# Fitting a minibinder to a bacterio-opsin activator-like protein

The surface in question runs from the target's N-terminal loop, along a helix that mixes greasy and polar side chains, to a short strand and an acidic loop. It belongs to a bacterio-opsin activator-like protein from Halobacteria, and an 82-residue minibinder covers it with two helices. Every structure here is model-generated, and every binding effect is predicted rather than measured.

Target sequence: MVVDSLSDGTRIAQLLASEVTGHEDAFSVLSVVDADADVEPTDDGALAYAVAADGERVAEVYVQPDRARVEFIAHLDVTADAASEAGLRVRPKAVRPPRTLVFVEDGAQVKWTLPAFRALVAALDAGDREE

Starting binder: EEEEEEEEERERLIFQLIILLDDLEDSLRNFRSFLRRIRRSGQPPSSDDIALAIIFFKFQIGLVEFVFRVIVALRAVADRQQ

Predicted starting complex, target first:
């Protein structure tokens, strides 16, 4: 049987990085930072890379053997709402400061995260304007 | 009948090839966009830029390897129909 769908967490995170950096018009404010090109997944999640806006981390991407996990650090409500509306599994992480966890369980779901990243960018732009 | 099941398997594998090729094309387009952003910056690539380029390449290699596996599966289906 030749079905090795993109359910490898490392490959899912690689695809996500491609989408975040490849949409220049939508995501120009975002950059991938602290990337570990040699990351190996762990059961709890190994950090593959972070996403920054103007040098400040706004999300982190972790890899597990069979999924990727996005941890949004900023604008938790709008990112949670957008990811949940797109159909992704979303959980709050009760740490200080709190995080929104979004699980990406195959390659097809990577594009479903993009509304959350668009909501993040929109919220960042609104905050800049208010200053 | 078994002929219908083998026809369904063949069609699924062909469709899977089309999807994989579309994914590869998308990844290559994103990589080209990324490289253009680096070039427009006028700055040498950072260590993060290099890591990301490797990430793009590793992903693309994985897709090509998967395409090969699907082609091998198609050959196996064709051999059974003879």
């Amino acid at each position: 049987m030749v079905v090795d769908s993109l359910s490898d967490g490392t490959r899912i995170a690689q695809l996500l990085a491609s989408e975040v950096t490849g949409h220049e018009d939508a995501f120009s404010v975002l950059s991938v930072v602290d990337a570990d090109a040699d990351v190996e997944p762990t059961d709890d999640g190994a950090l593959a890379y972070a996403v920054a806006a103007d040098g400040e981390r706004v999300a982190e991407v972790y890899v597990q053997p069979d999924r990727a996990r996005v941890e949004f650090i900023a604008h938790l409500d709008v990112t949670a709402d957008a990811a949940s509306e797109a159909g992704l599994r979303v959980r709050p992480k009760a740490v200080r400061p709190p995080r929104t966890l979004v699980f990406v369980e195959d390659g097809a779901q990577v594009k479903w995260t993009l509304p959350a990243f668009r909501a993040l960018v929109a919220a960042l732009d609104a905050g800049d304007r208010e200053e | 009948e078994e002929e219908e099941e083998e026809e369904e398997e063949r069609e699924r594998l062909i469709f899977q090839l089309i999807i994989l090729l579309d994914d590869l094309e998308d990844s290559l387009r994103n990589f080209r966009s990324f490289l253009r952003r680096i070039r427009r910056s006028g700055q040498p690539p950072s260590s993060d830029d290099i890591a990301l380029a490797i990430i793009f390449f590793k992903f693309q290699i994985g897709l090509v390897e998967f395409v090969f596996r699907v082609i091998v599966a198609l050959r196996a289906v064709a051999d059974r129909q003879q």

Each candidate edits the working design, the best binder so far, and is compared with it. Edits come in threes, so their individual effects can only be inferred.

## 1. R12E, I55M, L63K

Problem: Would these edits make the binder better?

Solution: Probably not; the prediction is worse. Binder Met55 keeps isoleucine's contacts with target Gln14 and Ala37 and reaches further, while binder Lys63 gains a salt bridge to target Asp4. Position 12 stays uninvolved, but binder Leu52 loses target Thr21. The contacts don't readily explain the decline.

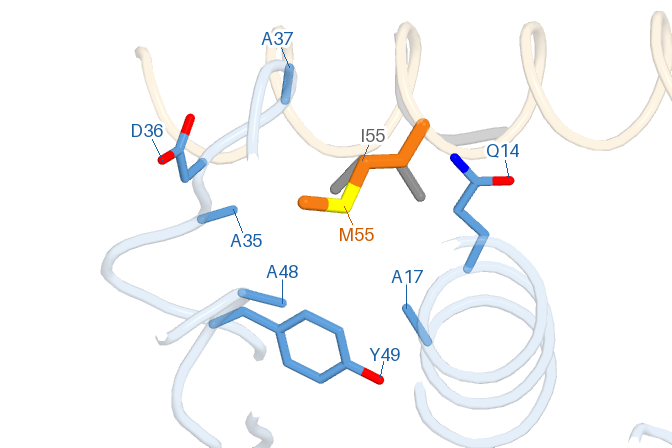
I55M near target Gln14 and Ala37, with the old side chain gray, the new one orange and target residues blue. Throughout, dashed lines are the polar contacts of just the one model drawn; the text counts only contacts that most of the models share.

## 2. R12F, K58W, F59D

Problem: Do these edits leave predicted affinity intact?

Solution: No, it drops steeply, and the binder cannot be placed reliably. In the working design, Phe59 nestles against target Leu6, Arg11, Gln14 and Leu15, and binder Lys58 pairs with target Asp38. Putting a carboxylate in that greasy patch while removing the salt bridge is plausibly costly.

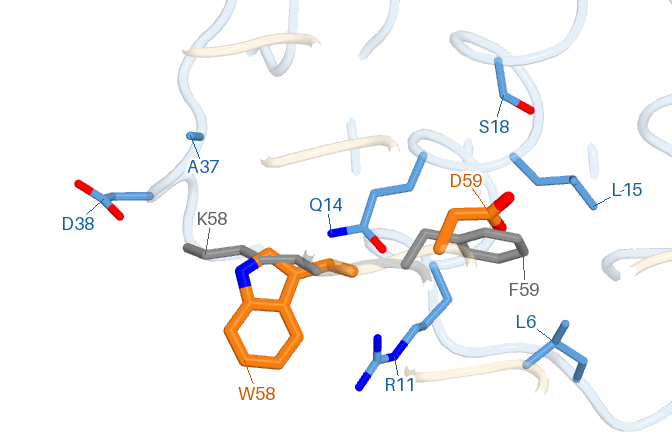
F59D and K58W beside target Leu6, Leu15 and Asp38.

## 3. R37F, F56K, L63E

Problem: Is this set expected to be affinity-enhancing, affinity-reducing or affinity-neutral?

Solution: Strongly affinity-reducing in the prediction, with no trustworthy complex. Binder Arg37 normally hydrogen-bonds to the backbone of target Thr21, which a phenylalanine side chain cannot do. F56K also puts a charge where a ring rests on target Ser18.

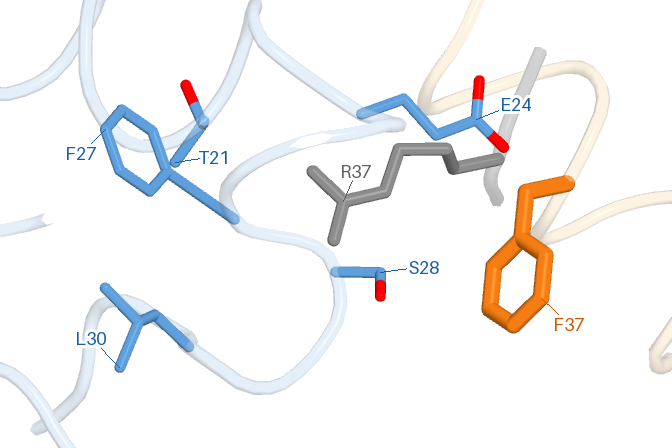
R37F, overlaid on the working design's pose, near target Thr21 and Glu24.

## 4. R37Y, D48P, F66L

Problem: Would these edits likely compromise the binder's hold?

Solution: Yes, severely, by prediction, and the new contacts are uncertain. The original binder residues touch target Thr21 (Arg37), Val33 and Asp34 (Asp48), and Val3 and Asp4 (Phe66). Proline cannot reproduce aspartate's hydrogen bonding, which may contribute.

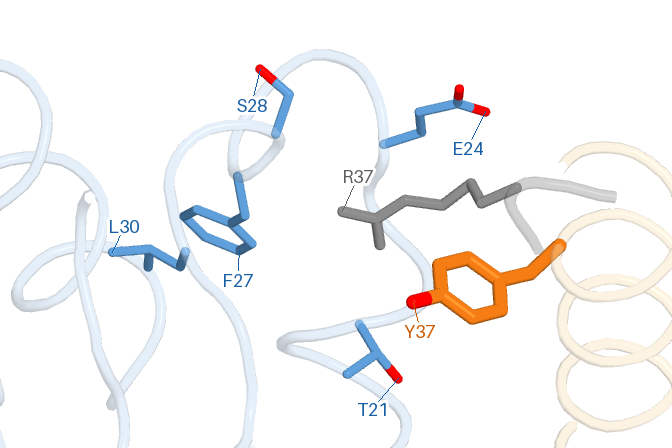
R37Y, overlaid on the working design's pose, near target Thr21 and Glu24.

## 5. Q16R, D48V, F66M

Problem: Do these edits improve or worsen modelled binding?

Solution: They worsen it greatly, leaving no dependable pose. Valine has no polar group to replace binder Asp48's hydrogen bond to the backbone of target Asp34. Arginine also brings a charge to where binder Gln16 grazes target Val2 and Val3.

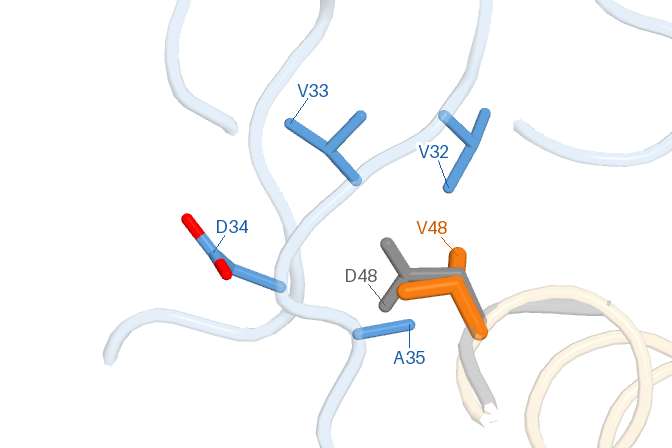
D48V, overlaid on the working design's pose, beside target Val33 and Asp34.

## 6. D48W, L63Y, F66V

Problem: Would this trio make a better binder?

Solution: Probably not; it looks far worse in the prediction. Bulky rings replace binder Asp48, beside the target's strand, and binder Leu63, which only brushes target Arg11. Crowding is possible, but the placement is too uncertain to show it.

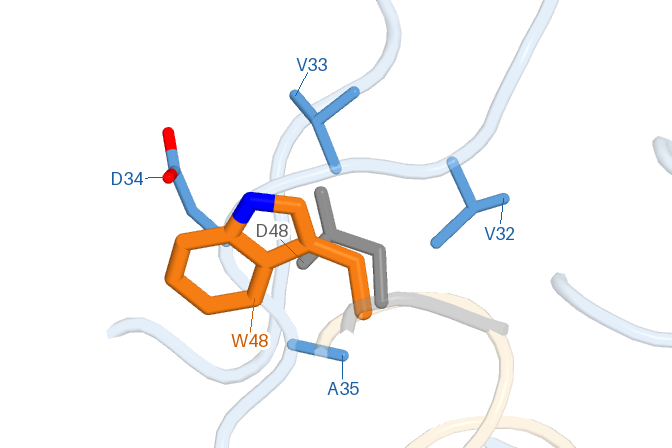
D48W beside target Val32 through Ala35.

## 7. Q16R, S33D, F66L

Problem: Is predicted affinity intact after these edits?

Solution: No, it falls sharply, and no clear arrangement emerges. Binder Ser33 lies by target Gly22, so aspartate there might be repelled by target Glu24. Q16R and F66L both recur from earlier candidates, but neither is tested alone.

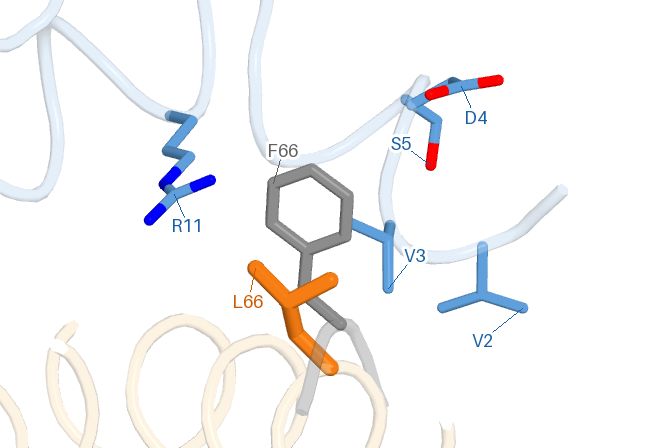
F66L beside target Val3 and Asp4.

## 8. Q16Y, D23Y, F59L

Problem: Which predicted category fits: affinity-enhancing, affinity-reducing or affinity-neutral?

Solution: Affinity-enhancing, by a large computed margin, and this becomes the working design. Binder Asp23 has no lasting contact, whereas Tyr23 lies against target Leu6, Leu15 and Gly107 and hydrogen-bonds to the backbones of target Gly107 and Ala108. Binder Tyr16 settles onto target Val2 and Val3, which glutamine only grazes.

The smaller binder Leu59 keeps target Arg11, Gln14 and Leu15 but gives up target Leu6, which binder Leu20 now touches. Tyrosine plausibly suits this region because its ring covers greasy side chains while its hydroxyl can reach exposed backbone.

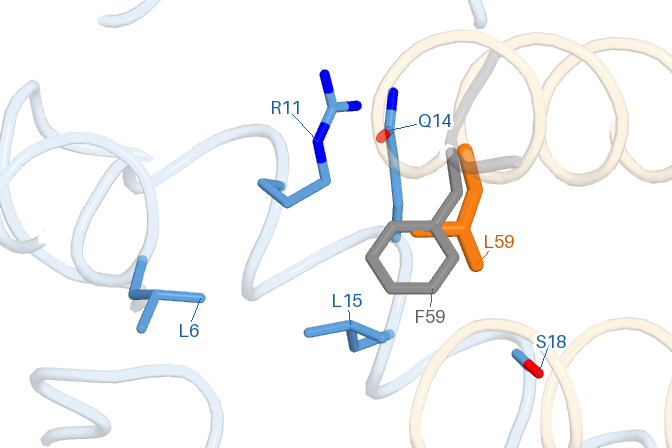
F59L among target Leu6, Arg11, Gln14 and Leu15.

## 9. D48L, I54F, R69L

Problem: Are these edits likely to compromise the hold on the target?

Solution: Yes, the predicted hold is far weaker. Binder Leu48 still touches target Val33 but loses the backbone hydrogen bond to target Asp34, and removing the neighbouring like charge apparently fails to compensate. Binder Phe54 only skims target Ala37, where isoleucine sits snugly. Position 69 stays uninvolved.

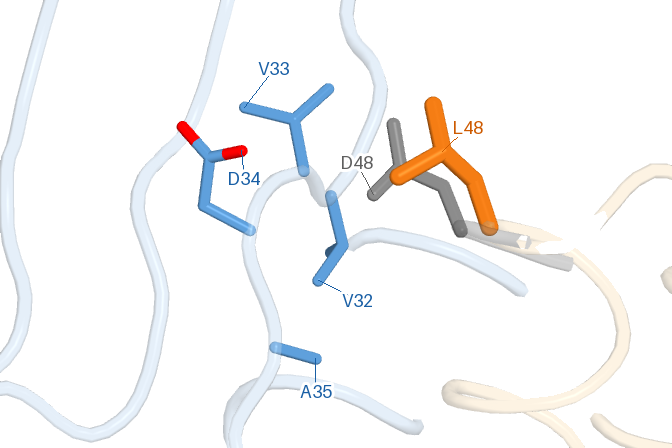
D48L beside target Val33 and Asp34.

## 10. S33A, I55H, R69Y

Problem: Does this combination improve or worsen predicted binding?

Solution: It worsens it greatly. Binder Ala33 loses serine's hydrogen bond to target Glu24. Binder His55 gains hydrogen bonds to target Gln14 and Asp36, yet binder Phe34 and Leu52 both leave target Thr21. Position 69 still makes no lasting contact. The new polar bonds may not repay the lost packing.

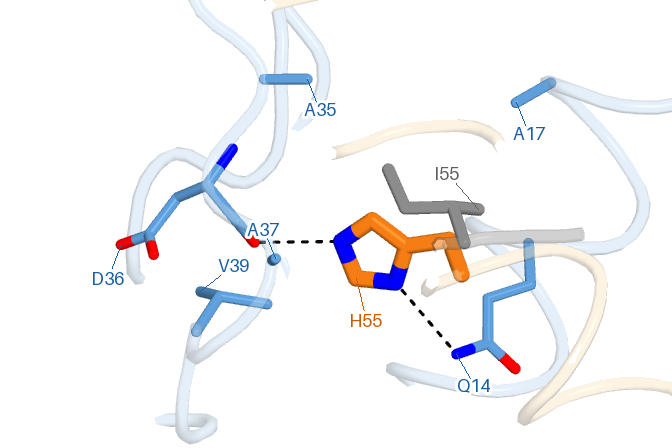
I55H near target Gln14, Asp36 and Ala37.

## 11. R37Q, I55L, K58Q

Problem: Would these edits improve the binder?

Solution: Probably not; the prediction is about unchanged, so the working design stays. Binder Gln37 and Gln58 preserve the backbone hydrogen bonds to target Thr21 and Ala37, although the salt bridge to target Asp38 goes. Binder Leu55 keeps target Gln14 and trades Ala37 for Ala17 and Tyr49. Both positive charges seem dispensable here.

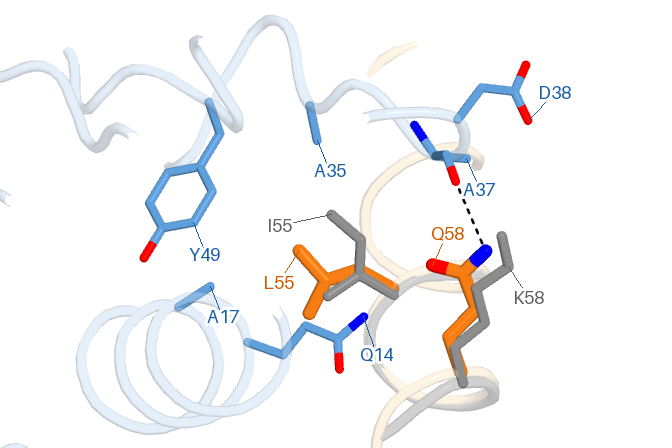
I55L and K58Q near target Gln14, Ala37 and Asp38.

## 12. Y16L, F34L, L59I

Problem: Does this set leave computed affinity intact?

Solution: No, it plunges, and the binder's position becomes uncertain. The binder loses the rings that cover target Val2 and Val3 (Tyr16) and Thr21 (Phe34). Isoleucine also branches closer to the backbone than leucine, which may fit position 59 poorly.

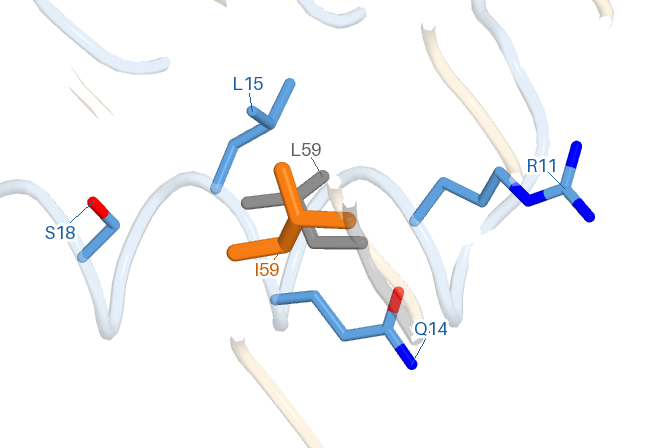
L59I beside target Arg11, Gln14 and Leu15.

## 13. D26G, R36K, D48L

Problem: Are these edits predicted to enhance affinity, reduce it or be neutral?

Solution: They are predicted to reduce it. Binder Gly26 and Lys36 lose salt bridges to target Lys111 and Glu24 respectively, though binder Arg37 picks up the latter. Binder Leu48 again lacks the hydrogen bond to target Asp34, and glycine may also loosen the first helix.

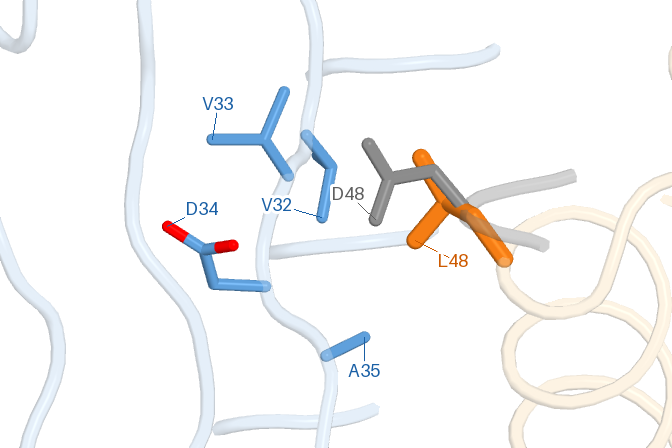
D48L beside target Val32 through Ala35.

## 14. R36K, R40L, F66Q

Problem: Would this trio likely compromise the binder's hold?

Solution: Unlikely; the predicted hold stays about the same, and the edits are not kept. Binder positions 36 and 40 lose their salt bridges to target Glu24, and binder Gln66 gives up phenylalanine's packing against target Ser5 and Leu6. Binder Tyr16 now hydrogen-bonds to those two residues' backbones, perhaps compensating.

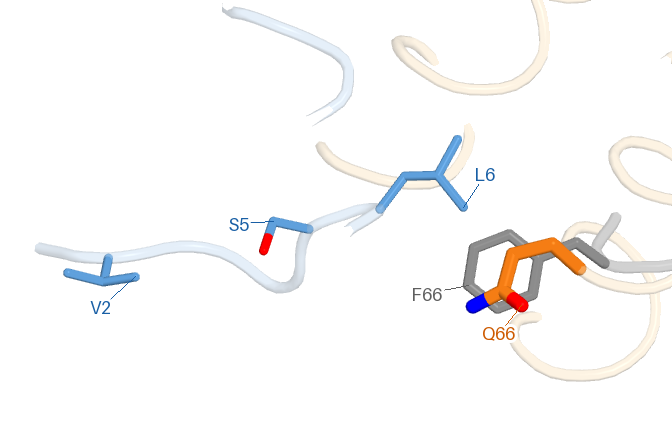
F66Q near target Ser5 and Leu6.

## 15. R37Q, F56H, F66E

Problem: Is modelled binding improved or worsened by these edits?

Solution: It is improved, and this becomes the working design. Binder Gln37 keeps arginine's backbone hydrogen bond to target Thr21 and leans on target Glu24. Binder His56 still covers target Ser18 but hydrogen-bonds to Thr21, so a polar ring may suit these hydroxyl-bearing residues.

Binder Glu66 retains target Leu6 but not Ser5. Nearby, binder Arg12 gains a salt bridge to target Asp4, and binder Tyr16 shifts from target Val2 toward Asp4 and Ser5. No single edit can take the credit.

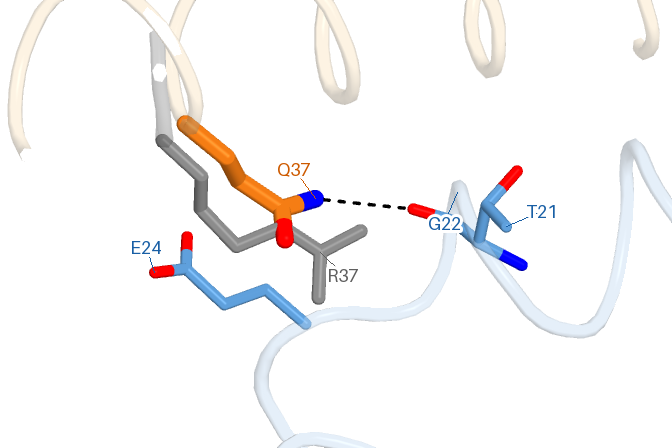
R37Q beside target Thr21, Gly22 and Glu24.

## 16. D22N, L52V, K58N

Problem: Would this set make the binder better?

Solution: Probably not; predicted binding looks unchanged, and the working design stays. Binder Val52 keeps leucine's contacts with target Thr21 and Val32, and position 22 remains uninvolved. The shorter binder Asn58 loses lysine's bonds to target Arg11, Ala37 and Asp38, suggesting that they contribute little.

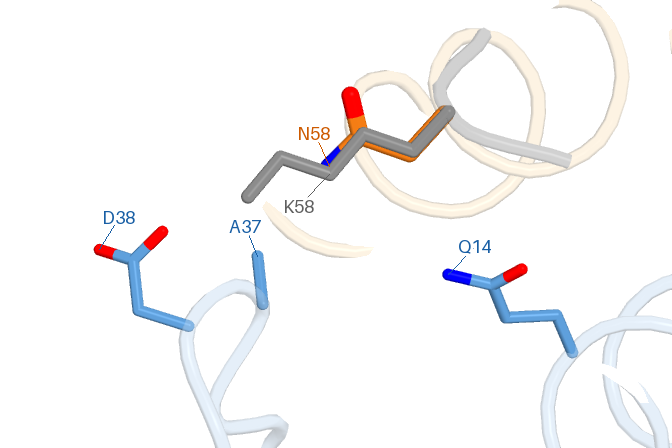
K58N near target Gln14, Ala37 and Asp38.

## 17. A51G, L59I, E66S

Problem: Do these edits leave expected affinity intact?

Solution: No, it drops steeply. Binder Gly51 loses alanine's contact with target Ala35, and binder Ile59 loses target Arg11. Binder Ser66 trades packing against target Leu6 for a hydrogen bond to Ser5, while binder Arg12 and Tyr16 both release target Asp4. Isoleucine's shape is again a suspect, alongside glycine's flexibility.

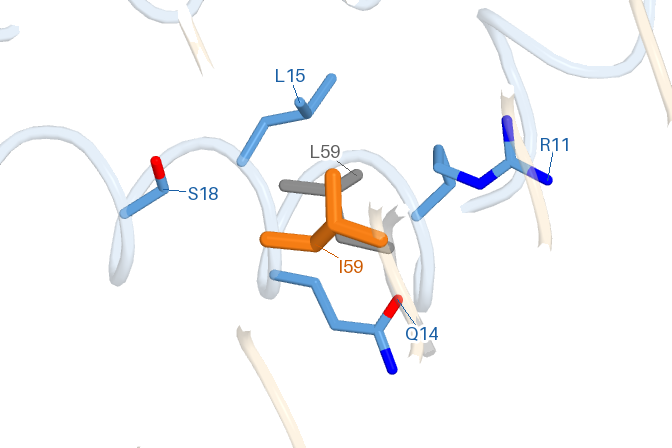
L59I beside target Arg11, Gln14 and Leu15.

## What this target wants

The best design is candidate 15, predicted to be far better than the start. It carries Q16Y, D23Y, R37Q, F56H, F59L and F66E.

Final binder: EEEEEEEEERERLIFYLIILLDYLEDSLRNFRSFLRQIRRSGQPPSSDDIALAIIHFKLQIGLVEEVFRVIVALRAVADRQQ

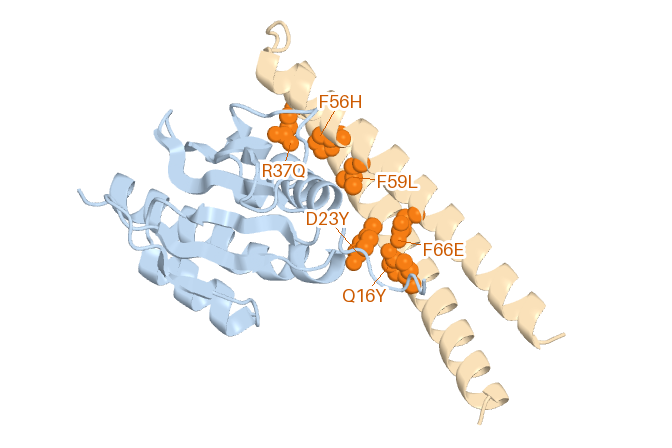
The final complex, with the target pale blue, the binder pale orange and side chains that differ from the start as orange spheres.

The predictions favor tyrosines at binder positions 16 and 23, covering the target's N-terminal loop and Leu15 while hydrogen-bonding to backbone, with leucine at binder position 59 alongside. Around target Ser18 and Thr21, they favor hydrogen-bonding side chains: binder Asn30, Gln37 and His56. Along the target's strand and acidic loop, they favor keeping binder Asp48, followed by aliphatic residues at 51, 52, 54 and 55. Binder positions 40, 58 and 66 look more permissive.

They disfavor replacing binder Asp48 with nonpolar residues, aspartate or isoleucine at 59, arginine or leucine at 16, and glycine within the helices, although each warning rests on combined edits. Overall, they favor close packing anchored by hydrogen bonds to the target's backbone, with several salt bridges apparently optional.